The target is a nuclear transport factor 2 family protein from Bacteroidota. Its binding site lies mostly on beta strands, where aromatic and polar side chains mix, and extends onto nearby loops.

Target sequence: MIKSKYISDILELLLDGDIDGLSAKQQLPFITEDDFEYTGGGLFVRFSYSNKIINYKVLNPDLILNGVKIQTTEFPIEADATLFFRNGLINHLEIWCYLGDYPKQDLTKYTLTQIWENSNGKIITTEY

Starting minibinder, 93 residues: MSDSMKYTQKPLLKIASNDAGYLHQKLRNGEITKEEFKKEFEKLKANNLKKGRQHAEYIEDLSIEDFEKELDELKKELLEKYDEELKKYGLKN

Computed backbone of the complex, before any changes:
Amino acid sequence: MIKSKYISDILELLLDGDIDGLSAKQQLPFITEDDFEYTGGGLFVRFSYSNKIINYKVLNPDLILNGVKIQTTEFPIEADATLFFRNGLINHLEIWCYLGDYPKQDLTKYTLTQIWENSNGKIITTEY
Amino acid sequence: MSDSMKYTQKPLLKIASNDAGYLHQKLRNGEITKEEFKKEFEKLKANNLKKGRQHAEYIEDLSIEDFEKELDELKKELLEKYDEELKKYGLKN
Repeated sequence: MIKSKYISDILELLLDGDIDGLSAKQQLPFITEDDFEYTGGGLFVRFSYSNKIINYKVLNPDLILNGVKIQTTEFPIEADATLFFRNGLINHLEIWCYLGDYPKQDLTKYTLTQIWENSNGKIITTEY
Repeated sequence: MSDSMKYTQKPLLKIASNDAGYLHQKLRNGEITKEEFKKEFEKLKANNLKKGRQHAEYIEDLSIEDFEKELDELKKELLEKYDEELKKYGLKN
């Protein structure tokens, strides 16, 4: 199970789109963040998972879900997120920082927006 | 696996194409002009080339020159597709 609210919110928006993404939401209970690799220009998150996840493989084995914009008042950065699949399973999350240096920590104040063609434009925000 | 996060250049183009598709939708919907699309596409291109260069150790078989050429071709294709739609509906932008 994903423990970070920040990572969970990013995954929720990336998956809340077409049928492949919606189907892959069933994998979320069976993954956990295993490693955070901060690159200066962004973040790579690896996941570990239980064997039960194999029951929820998506049809496209190398699915890529891209297009969650990350905005925050905590740091002078702009970033987005992309989720990579391997063998039909969630494999890793990449956060790419377009502006500034990505901080070596989760964000706690953020606005996440869907920015792909024909998305519903859904938003998750912790900034009130 | 030790290389579970590595990927080829092909996913980079897929990601850039997805970003470009969102921008192209704005053009088709009249939210931006053709000149604004060209300007924003150059920013998209620069950001994706920077991503490729900064993450080279995670991207197998990367050719920055080939990736840039593919991005230039993508821009041309999207503009041609838009111009064809304008002719179909008798519109000009």

The structures here are modeled, and every binding effect is a prediction rather than a measurement.

At the start, the binder meets the target through its N-terminal loop and first two helices. Each step makes one edit to the current lead, the best binder so far.

If we put asparagine in place of Lys6, does the binder hold on any differently? Not really; predicted binding is about the same, and the starting design stays. This loop lysine only grazes target Arg86, and asparagine makes no lasting contact, so little seems at stake.

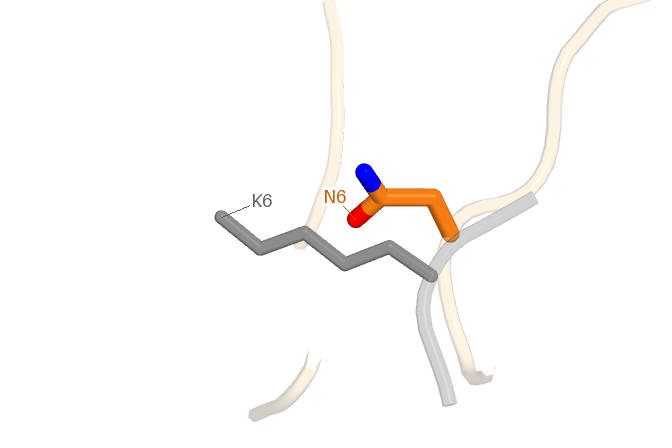
Asparagine (orange) in place of Lys6 (gray), with no target residue (otherwise blue) near enough to draw. These views use one predicted model apiece and draw its polar contacts as dashes; the description keeps to bonds found in a majority of the models.

Suppose someone swaps in methionine in place of Ile15. Is that an upgrade? No, a large predicted downgrade. On helix 1, isoleucine rests against target Asn66, Thr82 and Phe84. Methionine trades Phe84 for target Trp96 and the binder shifts, suggesting that the shorter, branched side chain seats the helix better.

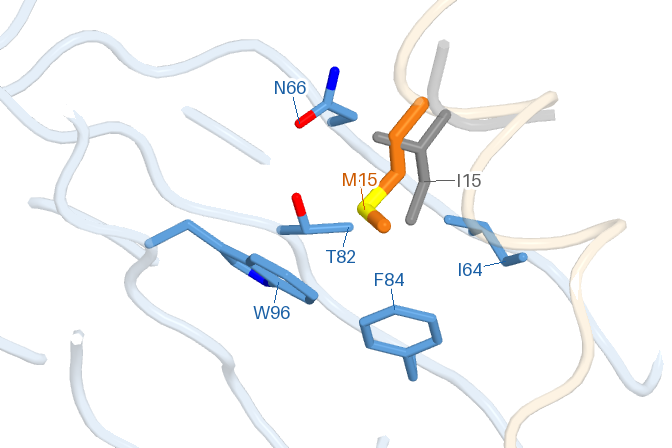
Methionine in place of Ile15, with target Asn66, Thr82, Phe84 and Trp96.

Would tyrosine in place of Asn18 change how the design binds? Yes, it is predicted to bind far more weakly. This helix 1 asparagine hydrogen-bonds to the backbone of target Asn66. Tyrosine yields no reliable bound arrangement, perhaps because a ring cannot fit so close to that backbone.

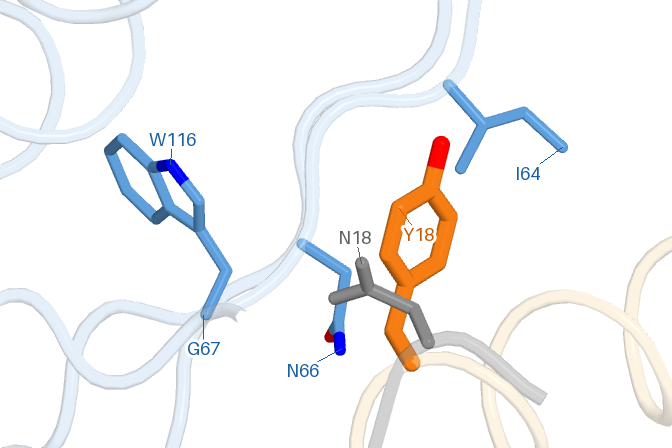
Tyrosine in place of Asn18, with target Ile64, Asn66, Gly67 and Trp116.

Does arginine in place of Asp19 help or hurt? It hurts predicted binding badly. The helix 1 aspartate hydrogen-bonds to target Asn66 but sits near the like charge of target Asp80. Arginine forms salt bridges with target Asp80 and Glu94, yet the binder docks differently, so the attractive pairing may come at the expense of overall fit.

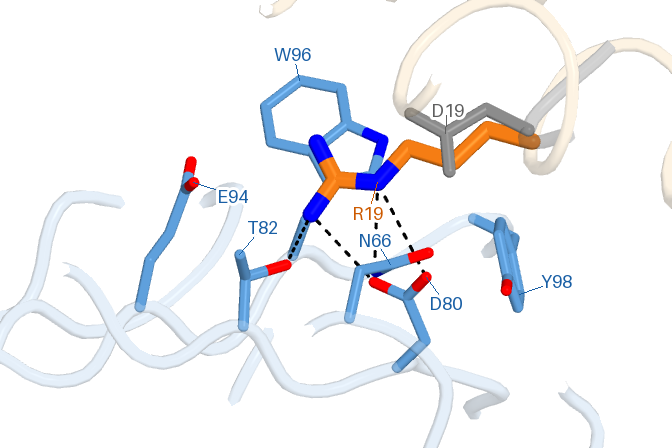
Arginine in place of Asp19, with target Asn66, Asp80 and Glu94, the old binder overlaid on the new pose.

If we put glutamine in place of Glu70, do we lose affinity? No, predicted affinity rises greatly, and this becomes the current lead. Neither residue, on helix 3, keeps contact with the target. Elsewhere, binder Ser4 and Met5 gain backbone hydrogen bonds to target Arg86 and His92 respectively, and Met5 reaches target Glu37. The contacts do not explain how removing this charge brings that about.

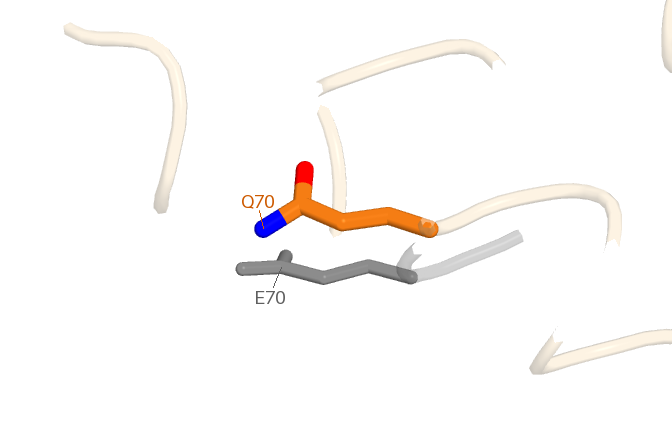
Glutamine in place of Glu70, with no target residue near enough to draw.

With asparagine in place of His55, does the binder hold on any differently? Yes, its predicted hold is far poorer. In the current lead, this helix 2 histidine hydrogen-bonds to target Thr39 and Glu94 and lies against target Phe44 and Trp96. Asparagine gives no convincing complex; it is polar, but probably too small to do both jobs.

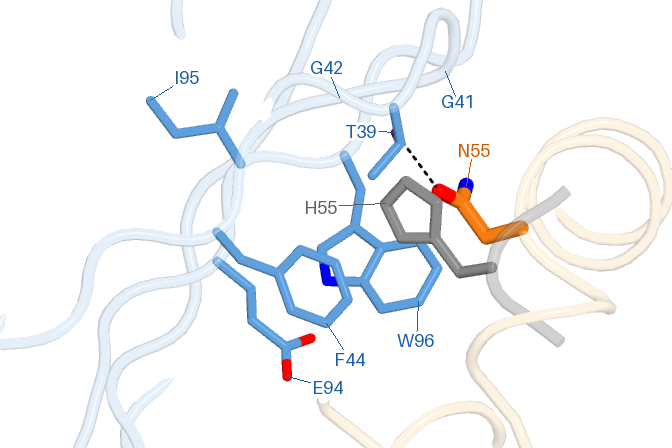
Asparagine in place of His55, with target Thr39, Phe44, Glu94 and Trp96.

Suppose we use methionine in place of Tyr7. Is that an upgrade? No, a predicted downgrade. The loop tyrosine touches target Phe44 and Phe84 and hydrogen-bonds to target Glu94. Methionine, with no ring or hydroxyl, keeps only Phe84. The loop's newly gained backbone bonds also go, although binder Met1 picks up target Phe44.

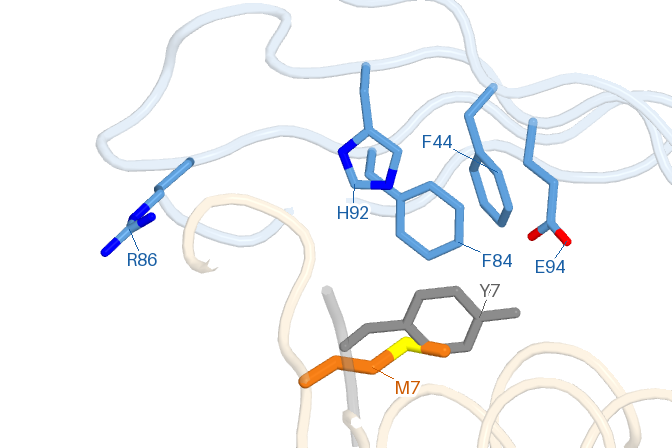
Methionine in place of Tyr7, with target Phe44, Phe84 and Glu94.

Would a design with tyrosine in place of Gln54 bind differently from the current lead? Yes, far more weakly, by prediction. On helix 2, glutamine leans on target Trp96, and tyrosine adds target Thr39 and Phe44. However, binder Ser4 loses its backbone bonds to target Arg86 and Asn91, so the extra bulk may unsettle the loop.

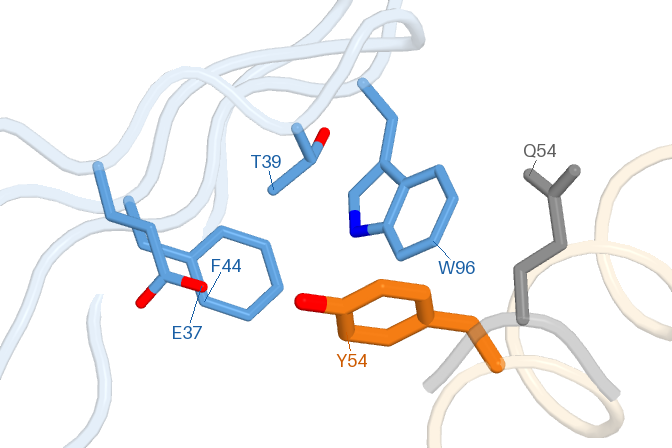
Tyrosine in place of Gln54, with target Thr39, Phe44 and Trp96, the old binder overlaid on the new pose.

Does phenylalanine in place of Tyr7 help or hurt? It hurts greatly in the model. Only the hydroxyl is removed, yet the ring no longer stays against the target, and binder Met5, Lys6 and His55 lose hydrogen bonds too. The bond to target Glu94 likely holds the ring in position.

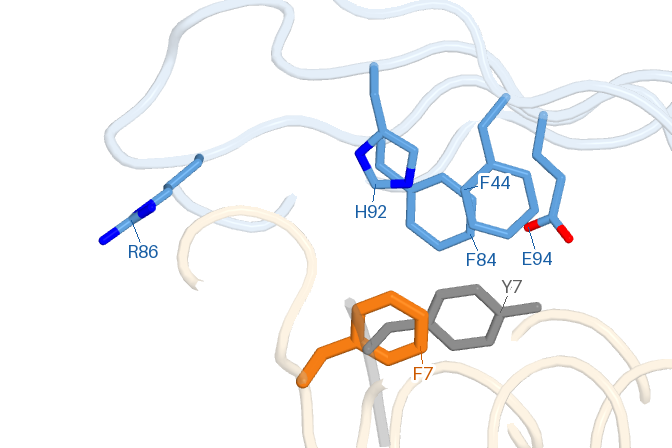
Phenylalanine in place of Tyr7, with target Phe44, Phe84 and Glu94.

If we put histidine in place of Lys51, do we lose affinity? No, we gain predicted affinity, and the edit joins Gln70 in the current lead. The helix 2 lysine lies against target Trp96. Histidine keeps that contact and adds a hydrogen bond to target Glu94, so a compact polar ring seems to suit both neighbors. The gain comes despite binder Ile15 losing touch with target Ile64 and Phe84.

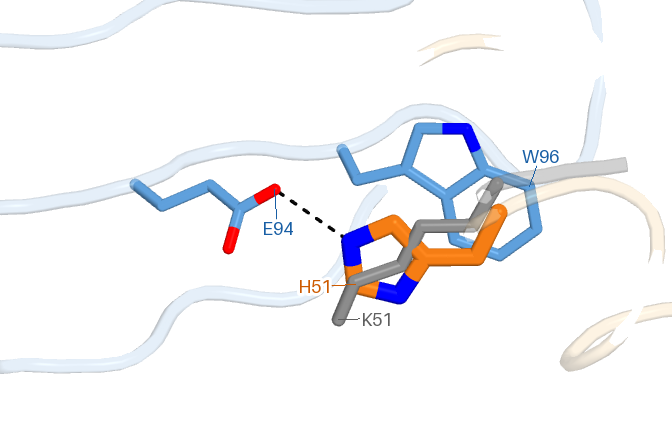
Histidine in place of Lys51, with target Glu94 and Trp96.

If we swap in histidine in place of Asn18, does the binder's hold change? Yes, it is expected to weaken sharply. Asparagine now hydrogen-bonds to both the backbone and side chain of target Asn66, whereas histidine leaves the binder's placement uncertain. As with tyrosine, polarity apparently cannot compensate for a ring's shape.

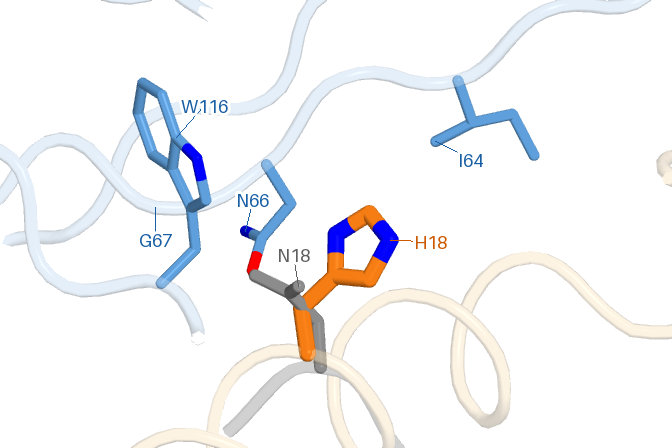
Histidine in place of Asn18, overlaid on the earlier pose, with target Asn66, Gly67 and Trp116.

Suppose someone puts aspartate in place of Gln54. Is that an upgrade? No, more of a wash in predicted binding, so Gln54 stays. Both residues hydrogen-bond to target Trp96, suggesting that a modest polar side chain suffices. New contacts elsewhere, including binder Lys14 against target Ile64, bring no clear benefit.

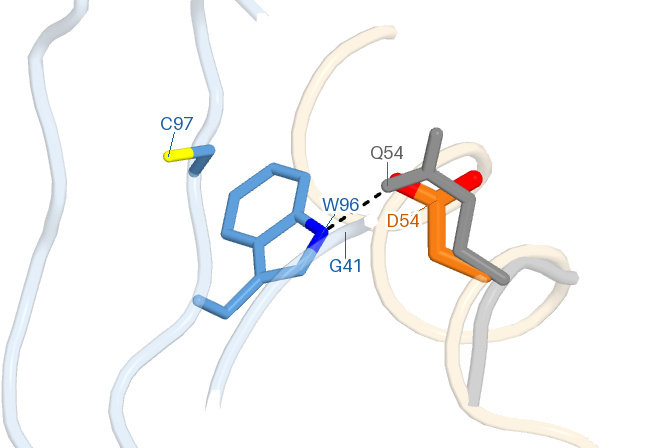
Aspartate in place of Gln54, with target Gly41, Trp96 and Cys97.

Would isoleucine in place of Tyr7 leave the design binding any differently? Yes, far more weakly in the prediction. No dependable complex emerges. Isoleucine is hydrophobic, but presumably cannot span target Phe44 and Phe84 as tyrosine does, and its side chain cannot hydrogen-bond to target Glu94.

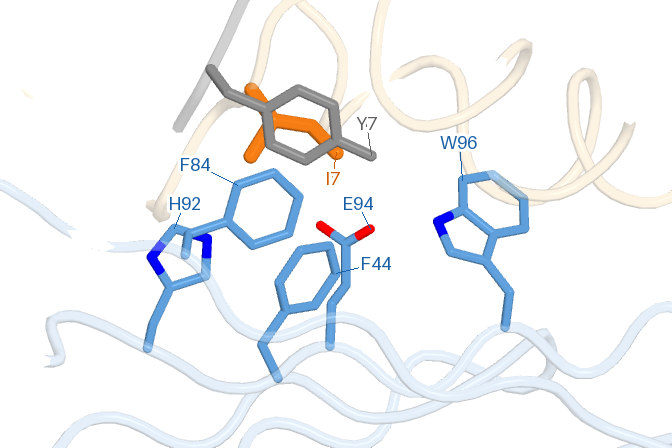
Isoleucine in place of Tyr7, with target Phe44, Phe84 and Glu94.

Does valine in place of His51 help or hurt? It hurts predicted binding severely. Histidine links target Glu94 and Trp96, while the valine variant finds no clear docking position. A short, nonpolar side chain probably offers too little to either.

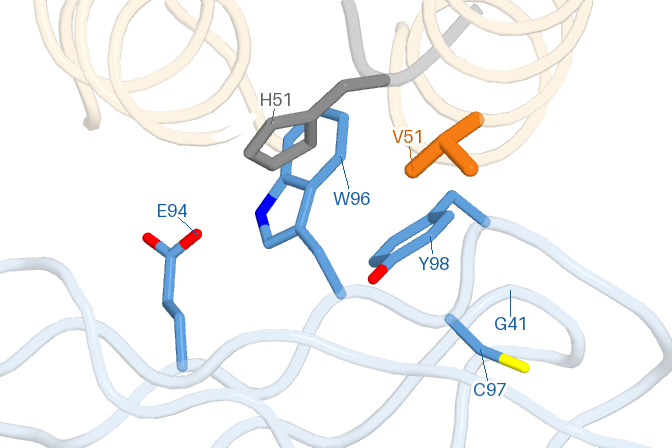
Valine in place of His51, with target Glu94, Trp96 and Tyr98.

If we put tyrosine in place of Arg28, do we lose affinity? Yes, computed affinity falls steeply. This helix 1 arginine forms a salt bridge with Glu117 in a target loop. Uncharged tyrosine makes no stable contact and the binder sits differently, suggesting that the charge pair helps orient it.

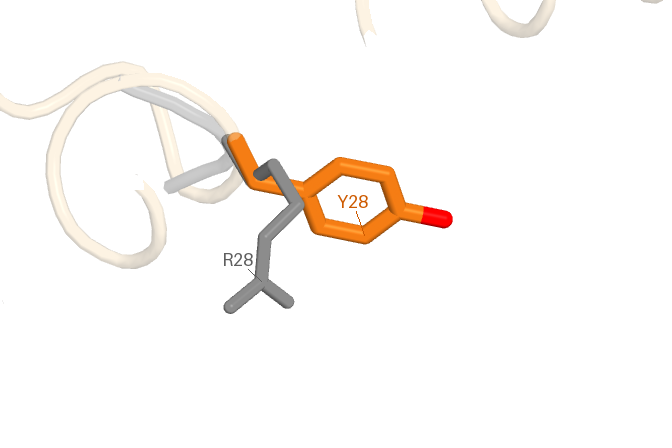
Tyrosine in place of Arg28, the old binder overlaid on the new pose, with no target residue near enough to draw.

With proline in place of Ser4, does the binder hold on any differently? Yes, its modeled hold weakens. The loop serine's backbone hydrogen-bonds to target Arg86 and Asn91. Proline keeps the Asn91 bond and touches target Arg46, but loses the Arg86 bond, possibly because its ring restricts the backbone.

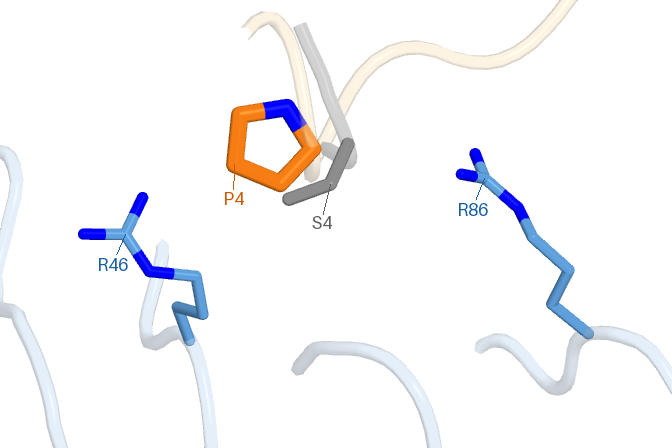
Proline in place of Ser4, with target Arg46 and Arg86.

Suppose we use leucine in place of His51. Is that an upgrade? No, a large predicted downgrade. The binder cannot be placed reliably. Leucine reaches farther than valine yet also fares poorly, which suggests that hydrophobic bulk cannot replace a polar partner for target Glu94.

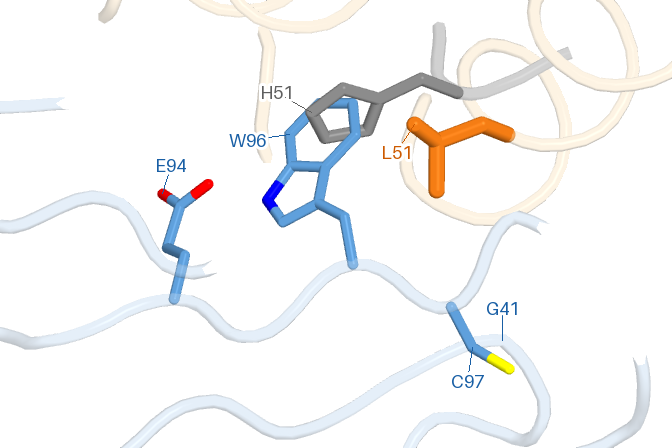
Leucine in place of His51, with target Glu94 and Trp96.

Would a design with arginine in place of His55 bind differently from the current lead? Yes, it is predicted to bind far more weakly. No trustworthy arrangement appears. Arginine can donate hydrogen bonds, but is probably too long for histidine's niche among target Thr39, Phe44, Glu94 and Trp96.

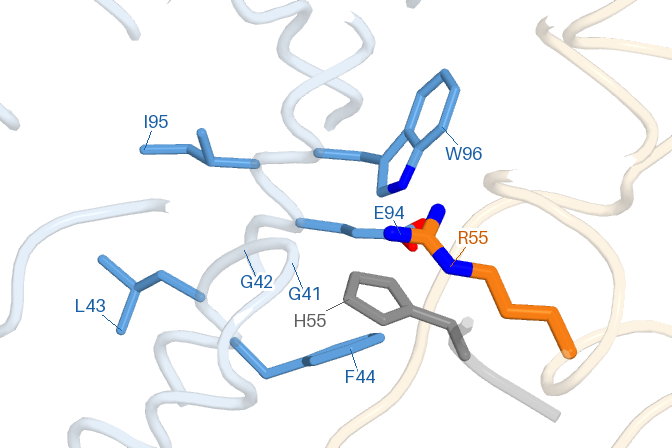
Arginine in place of His55, overlaid on the earlier pose, with target Phe44, Glu94 and Trp96.

Does valine in place of Arg28 help or hurt? It hurts computed binding greatly. Valine has neither the reach nor the charge to pair with target Glu117, and the binder's position becomes uncertain, again pointing to the salt bridge as an anchor.

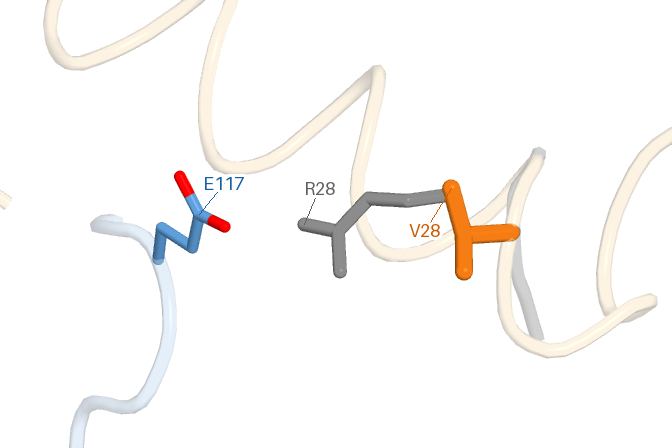
Valine in place of Arg28, overlaid on the earlier pose, with target Glu117.

The best design overall carries glutamine in place of Glu70 and histidine in place of Lys51. It is predicted to bind far better than the start, with a confidently modeled interface.

Final sequence: MSDSMKYTQKPLLKIASNDAGYLHQKLRNGEITKEEFKKEFEKLKANNLKHGRQHAEYIEDLSIEDFEKQLDELKKELLEKYDEELKKYGLKN

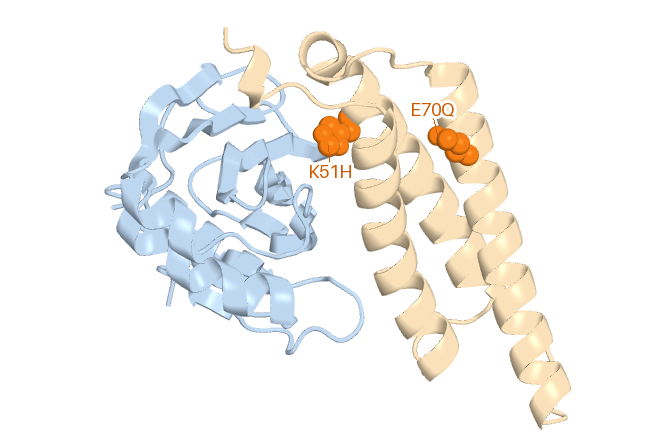
The final complex, with the target pale blue, the binder pale orange, and binder His51 and Gln70 as orange spheres.

The predictions favor a binder that meets target Glu94 and its aromatic neighbors with rings that also hydrogen-bond: tyrosine at binder position 7 and histidines at 51 and 55. Along helix 1, they favor branched Ile15 and compact Asn18 against target Asn66, aspartate over arginine at 19, and positively charged Arg28 opposite target Glu117. They also favor an N-terminal loop free to hydrogen-bond through its backbone, and neutral glutamine at 70, though its role is unexplained. Binder position 6 tolerates asparagine, and 54 accepts glutamine or aspartate.

The edits to avoid, by these predictions, are nonpolar replacements at binder positions 7, 28 and 51, rings at 18, 28 and 54, a smaller or longer side chain at 55, and proline at 4. Added local contacts tend not to pay when they move the binder or loosen its loop.